Engineer: This site on a protein kinase domain-containing protein from an unclassified Streptomyces is a patch of leucines and valines, mostly on helices, edged with arginines and aspartates. How does a minibinder cover the greasy middle while accommodating the charged rim?

The target, possibly one domain of the protein: MEYVAPERARGTTAPGGDLFSLGVTLYEAVEGVSPFRRDTATETLTAVLFDPPPAMRRAGRLGSLILRLLEKNPEKRPTVTEALSELADQDRTIRRTVRVSASAAAPPDAVRRPEKRS

The starting binder: DDDDDVERLKKAASRFAERFLKRFKKKISSGGSSGEAHLLKKQAESLIKLAFSAVDIFIEDNPDEERRRRRRREREERMRKKRKRRRKREDD

Backbone model:
């Protein structure tokens, strides 16, 4: 419910709806709380439709992208290509400055089949 | 698992990708056009790549502070996690 884009909740499908769902997913994972979850389903839907997401505290530079994914108007959201380009530029800048975690981490590019893990 | 925040973010991206791929496969099956299916496939791959690229940026933004904070919480959370799984969250 809180992952459904506002336009989809109004009965309209737009290509940017999956980006909104991703934005909610990332927001919740980064901040530890859902941006739009409320006490009731009706209040949650109202928040999805009308409430701006709260300011992010733990996202760093990722925060501006996440908040743009959560734009209520799908035409104001970046395209997937624009978002990827923005992250690639940010990652390149950070990688030159701080590379410690990337060199120690597991492979970042592994695409897994959805049913490989329960 | 050393970084619970990172692991939580990776799991979130994976769950998103799984749900998206299920809907995407359903859409391709009902669409029928091979040209549109190829374009939709490229868009789907890009969206999934975007989800995991966001994970990478988060890791790079706060690598040391998040790692140090996570290690301390990990010791405490191991004991809580064992009990929490039995109770399905603290509310039970």
């Amino acid at each position: 419910m809180e992952y459904v884009a506002p336009e989809r909740a109004r009965g309209t499908t737009a290509p940017g709806g999956d980006l909104f769902s991703l934005g909610v997913t990332l927001y919740e994972a980064v901040e530890g709380v859902s941006p739009f979850r409320r006490d009731t389903a009706t209040e949650t839907l109202t928040a999805v439709l009308f409430d701006p997401p709260p300011a992010m505290r733990r996202a760093g530079r990722l925060g501006s992208l996440i908040l743009r994914l959560l734009e209520k108007n799908p035409e104001k959201r970046p395209t997937v290509t624009e978002a990827l380009s923005e992250l690639a530029d940010q990652d390149r800048t950070i990688r030159r400055t701080v590379r410690v975690s990337a060199s120690a981490a597991a492979p970042p590019d592994a695409v897994r089949r959805p049913e490989k893990r329960s | 698992d050393d970084d619970d925040d990172v692991e939580r973010l990776k799991k979130a991206a994976s769950r998103f990708a799984e749900r998206f791929l299920k809907r995407f496969k359903k859409k391709i099956s009902s669409g029928g056009s091979s040209g549109e299916a190829h374009l939709l496939k490229k868009q789907a791959e890009s969206l999934i790549k975007l989800a995991f690229s966001a994970v990478d940026i988060f890791i790079e933004d706060n690598p040391d502070e998040e790692r140090r904070r996570r290690r301390r919480r990990e010791r405490e959370e191991r004991m809580r996690k064992k009990r929490k799984r039995r109770r399905k969250r603290e509310d039970d």

Analyst: Its first two helices lay nonpolar side chains across the patch, with charged ones at the edges. All structures and binding effects here are computed and would need experiments to confirm them. Each mutant is compared with the parent, the best binder so far.

Engineer: What do the binder replacements E18K, R23K and R69K do?

Analyst: Predicted affinity is essentially unchanged, so the parent stays. Lys23 keeps the arginine's salt bridge to target Asp18, and its proximity to the like-charged target Arg8. Position 18 makes no steady contact either way, and Lys69 sheds a possible repulsion with target Arg58 without evident benefit.

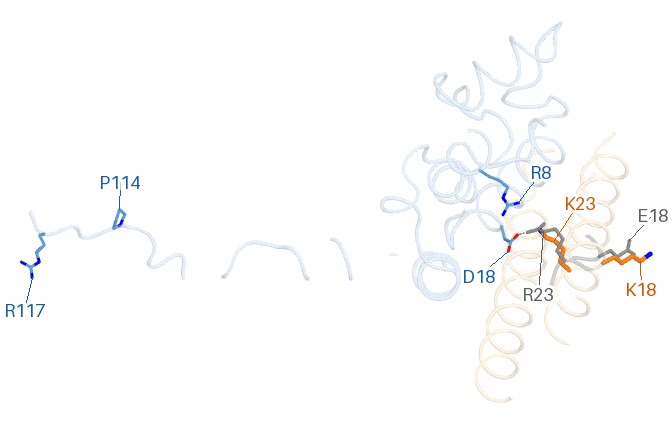
R23K and E18K with target Arg8 and Asp18; old side chains are gray, new ones orange and target residues blue. Each close-up shows one of several predicted models, with close polar atoms joined by dashes; the text goes by what most predictions agree on, which may be fewer bonds.

Engineer: And S14T, R19Y and A51G?

Analyst: Predicted affinity is lower, and the mutant's placement is uncertain. Binder Ser14 and Arg19 have little or no target contact, whereas Ala51, in helix 2, rests on target Leu22. Glycine removes that methyl and tends to loosen helices, making it the likeliest cause.

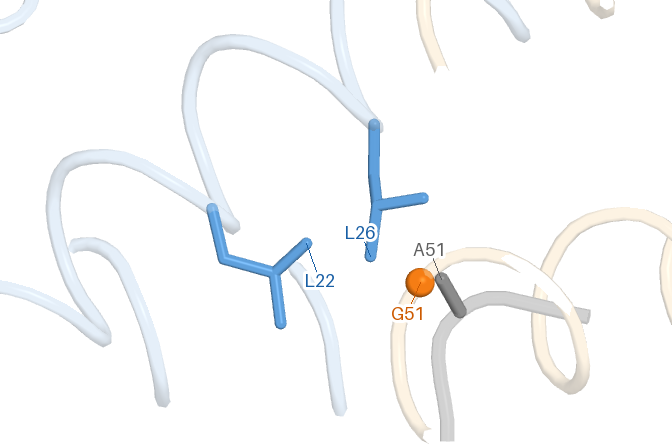
A51G with target Leu22 and Leu26.

Engineer: What about F16W, R23Y and A54P?

Analyst: They give much lower predicted affinity and no reliable pose. Tryptophan may crowd target Ser21 and Leu22, where Phe16 fits, and tyrosine cannot keep the salt bridge to target Asp18. Proline could kink helix 2 where Ala54 meets target Leu26 and Leu62.

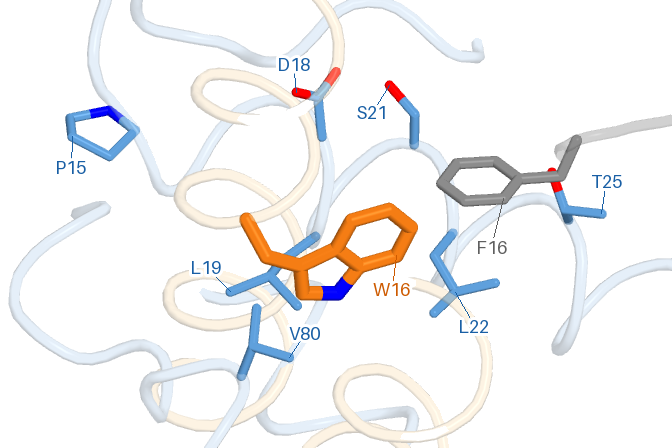
F16W laid onto the parent's pose, near target Ser21, Leu22 and Thr25.

Engineer: How do R8S, L47V and I59Q fare?

Analyst: Predicted affinity stays about level, and none is kept. Ser8 loses the arginine's hydrogen bond to the backbone of target Ala29, but also its like-charge approach to target Arg58, so the effects may cancel. The shorter Val47 holds target Val80 while releasing Asp18 and Leu19. Position 59 has no steady contact.

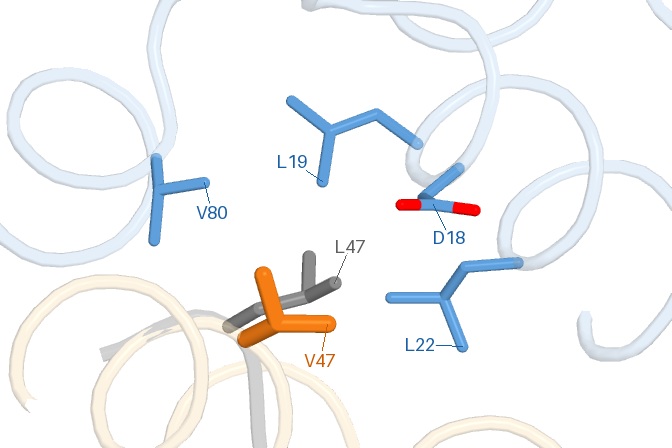
L47V with target Asp18, Leu19 and Val80.

Engineer: Suppose we take L21F, F58S and I59A.

Analyst: Predicted affinity is far lower, with no dependable placement. Of these binder residues, only Phe58 has a steady contact, on target Val30. A small polar serine probably leaves that surface uncovered, though the other replacements could disturb the binder's fold.

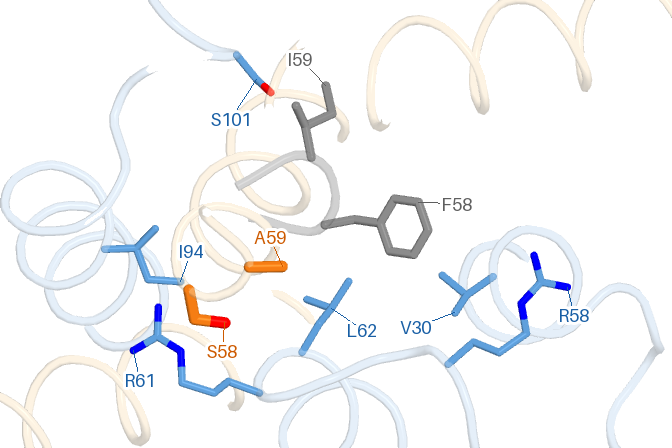
F58S and I59A overlaid on the parent's pose, with target Val30, Arg58 and Leu62.

Engineer: L21Y, A51S and E66D?

Analyst: Much lower predicted affinity, and the pose is unresolved. Binder Leu21 and Glu66 lie off the interface. Ser51 would bring a hydroxyl against target Leu22, whose side chain cannot hydrogen-bond to it, a plausible but unproven cause.

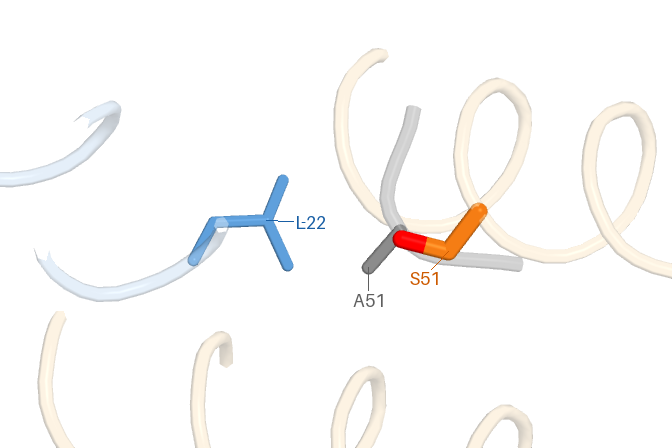
A51S on the parent's pose, beside target Leu22.

Engineer: What happens with L47F and F58Q?

Analyst: Predicted affinity is far lower, without a trustworthy pose. A rigid ring may not fit where Leu47 meets target Asp18, Leu19 and Val80, and glutamine offers target Val30 a polar amide in place of a hydrocarbon face. Either could be responsible.

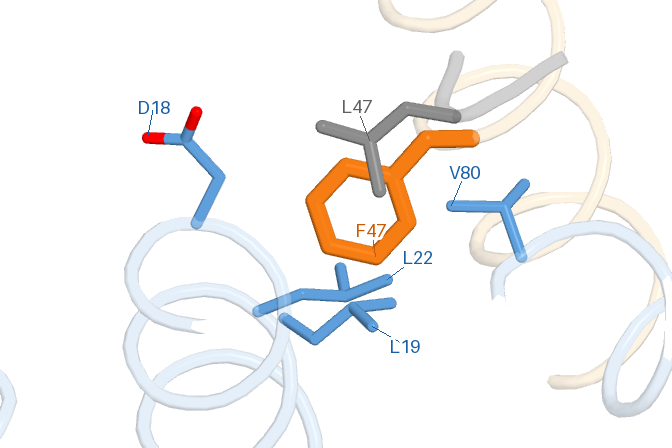
L47F superposed on the parent's pose, with target Asp18, Leu19 and Val80.

Engineer: And D61F with R69Y?

Analyst: There is no real change in predicted affinity, so the parent stands. Binder Asp61 forms a salt bridge and a backbone hydrogen bond with target Arg61. Phe61 instead lies against target Gly60 and Arg61, perhaps trading polar bonds for comparable packing. Tyr69 makes no steady contact.

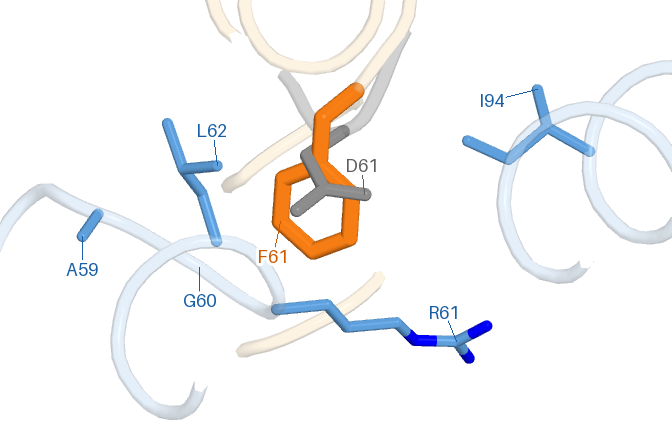
D61F with target Gly60 and Arg61.

Engineer: What of L21D, A51L and A54Q?

Analyst: Predicted affinity is much lower, and the binder's position is in doubt. The two alanines face target Leu22, Leu26 and Leu62, so longer side chains probably push helix 2 away. A charge at binder position 21 might also unsettle the fold.

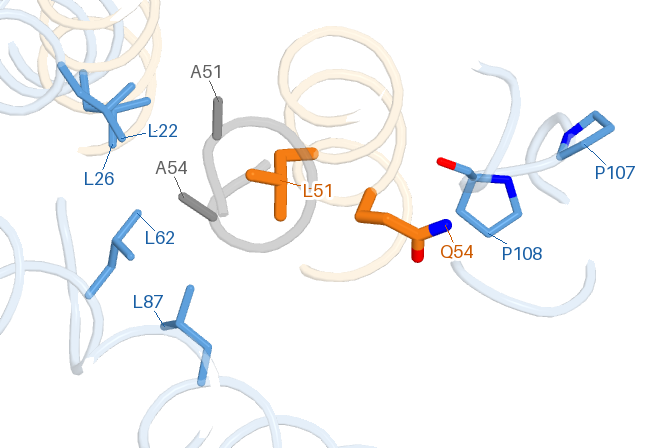
A51L and A54Q laid onto the parent's pose, with target Leu22, Leu26 and Leu62.

Engineer: How about A51F and D61S?

Analyst: This mutant has lower predicted affinity and an uncertain pose. Ser61 gives up the salt bridge to target Arg61, but so does Phe61 in a mutant that holds level. That points toward Phe51 crowding target Leu22.

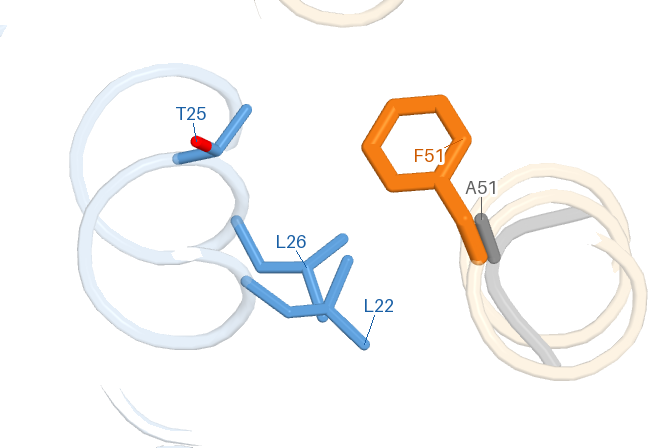
A51F with target Leu22, Thr25 and Leu26.

Engineer: A51W with I59Q?

Analyst: Far lower predicted affinity, with no credible placement. Gln59 is tolerated in an earlier mutant, so the likely problem is a bulky indole where only a methyl meets target Leu22.

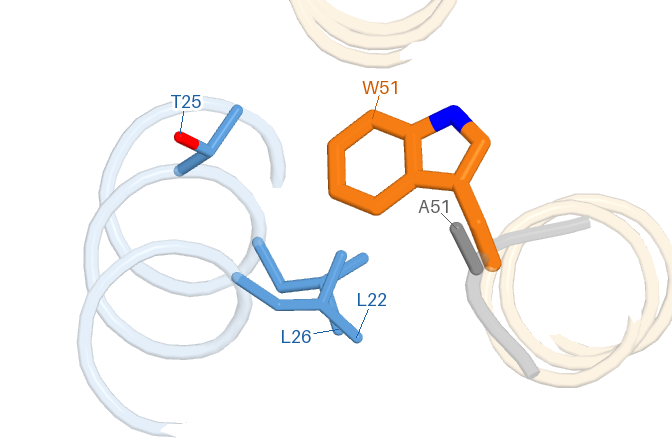
A51W with target Leu22, Thr25 and Leu26.

Engineer: What do L9M and D64H give?

Analyst: Predicted affinity is higher, and this mutant becomes the parent. Met9 covers target Ala29 and Val30 as leucine does, while binder Arg8 gains packing on target Ala29 and binder Phe16 on target Thr25. Flexible methionine may let helix 1 settle closer. Position 64 has no steady contact before or after, so the contacts leave its role unexplained.

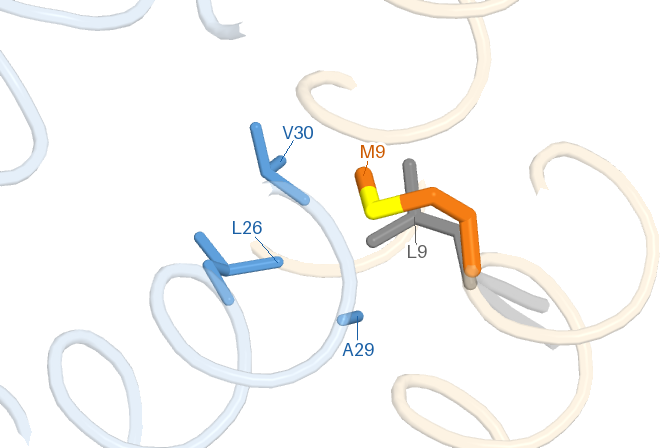
L9M with target Leu26, Ala29 and Val30.

Engineer: On that parent, what about I57V, E60L and R68M?

Analyst: The result is higher predicted affinity, so all three carry forward. Binder Glu60 touches target Ile94 but sits near the like-charged Asp91. Leu60 removes that repulsion and lies against target Asp91, Ile94 and Arg95, which plausibly drives the gain. Val57 keeps target Leu87 and Gln90 but releases Leu62 and Asp91, and Met68 makes no steady contact.

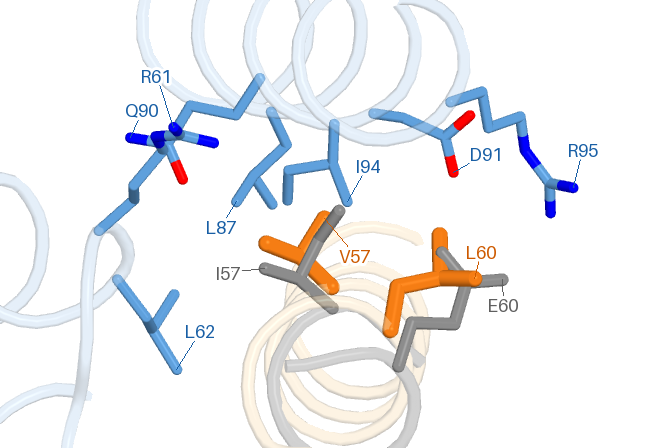
I57V and E60L with target Leu87, Asp91, Ile94 and Arg95.

Engineer: And A12M, L50I and L60F?

Analyst: Predicted affinity is much lower. Met12 reaches target Thr25, Glu28 and Ala29, which alanine at most grazes, and Ile50 keeps leucine's partners. However, Phe60 retains only target Ile94, and binder Ala51 leaves target Leu22. The added bulk may disturb how the helices seat.

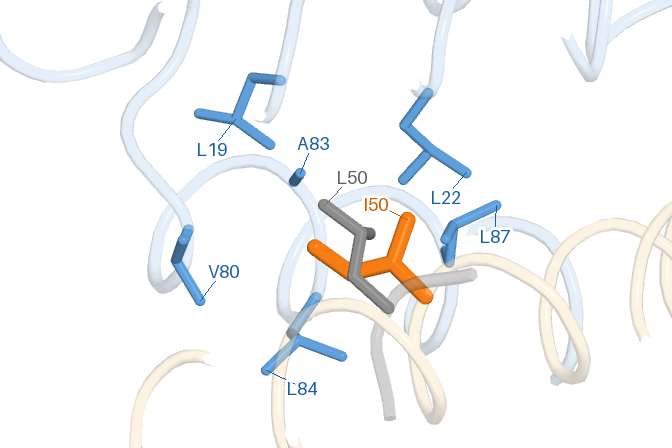
L50I with target Leu22, Val80, Leu84 and Leu87.

Engineer: What about A13M, F20L and L47I?

Analyst: Predicted affinity is higher, making this the new parent. Ala13 has no steady contact, whereas Met13 extends from helix 1 to target Thr25 and Leu26. Leu20 and Ile47 both keep their predecessors' contact with target Asp18. The added nonpolar coverage is the natural explanation, though no mutant isolates it.

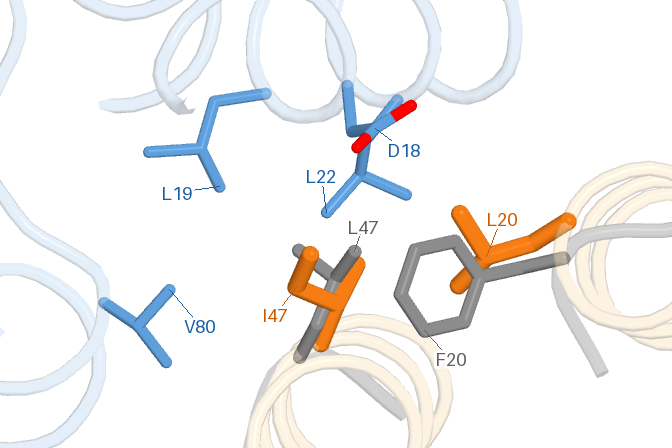
L47I and F20L with target Asp18, Leu19 and Leu22.

Engineer: How do K49R, A51G and F58A fare?

Analyst: Predicted affinity is far lower, and the binder shifts. Arg49 loses lysine's contact with target Leu84, and Gly51 only brushes target Leu22 and Leu26. Phe58 in this parent spans target Val30, Ala59 and Leu62, which alanine hardly reaches. Helix 2 seems to lose support along its length.

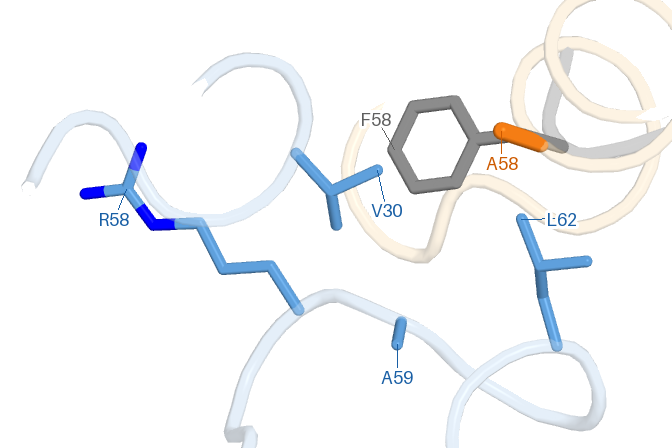
F58A with target Val30, Ala59 and Leu62.

Engineer: And R23K, L50I and L60F?

Analyst: Predicted affinity is lower. Lys23 preserves the salt bridge to target Asp18, but Ile50 loses target Leu87 and Phe60 loses target Asp91 and Arg95. Both mutants carrying L50I and L60F fall behind, suggesting that shape matters at one or both positions.

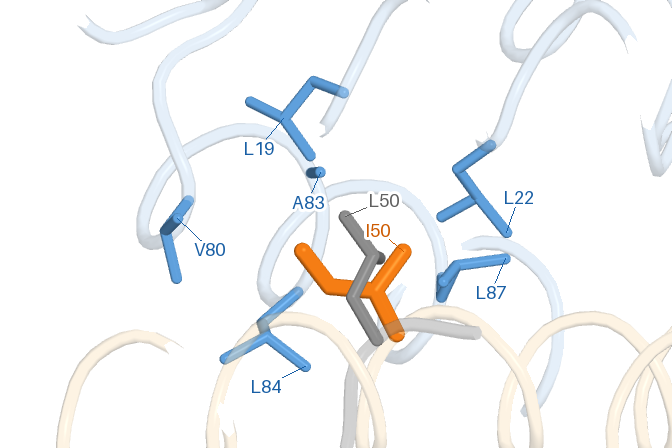
L50I with target Leu22, Ala83, Leu84 and Leu87.

Engineer: Which binder is best overall?

Analyst: The one carrying L9M, A13M, F20L, L47I, I57V, E60L, D64H and R68M. Its predicted affinity is far higher than at the start, and its interface is modelled with confidence.

Its sequence is: DDDDDVERMKKAMSRFAERLLKRFKKKISSGGSSGEAHLLKKQAESIIKLAFSAVDVFILDNPHEERMRRRRREREERMRKKRKRRRKREDD

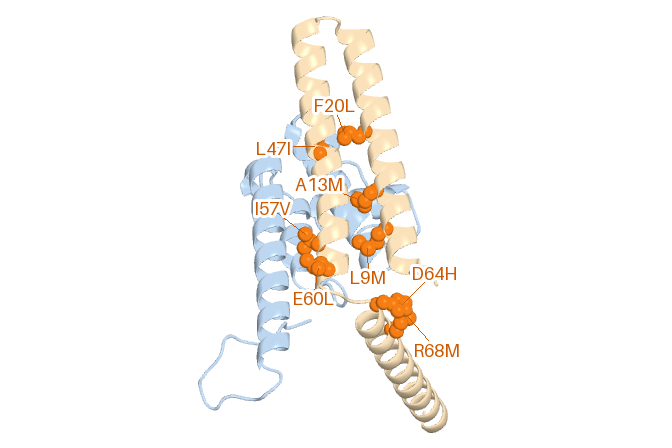
The final complex, with the target pale blue, the binder pale orange and side chains that differ from the start as orange spheres.

Engineer: So what does this target want from a binder?

Analyst: The predictions favor a close-fitting nonpolar face. On helix 2, Leu50 spans target Leu22, Val80, Ala83, Leu84 and Leu87, while small alanines at 51 and 54 sit against target leucines. Phe58 covers target Val30 and Leu62, position 47 takes an aliphatic side chain, and Leu60 suits the edge by target Asp91 and Ile94. On helix 1, Met9, Met13 and Phe16 cover target Ala29, Leu26 and Leu22. At the rim, arginine or lysine at 23 pairs with target Asp18, and binder Asp61 and Glu74 pair with target Arg61 and Arg58, although Asp61 appears replaceable.

The predictions argue against anything but alanine among the residues tried at 51, proline or glutamine at 54, small or polar residues at 58, an acid at 60, and Ile50 combined with Phe60. Because every mutant combines replacements, these preferences remain inferences.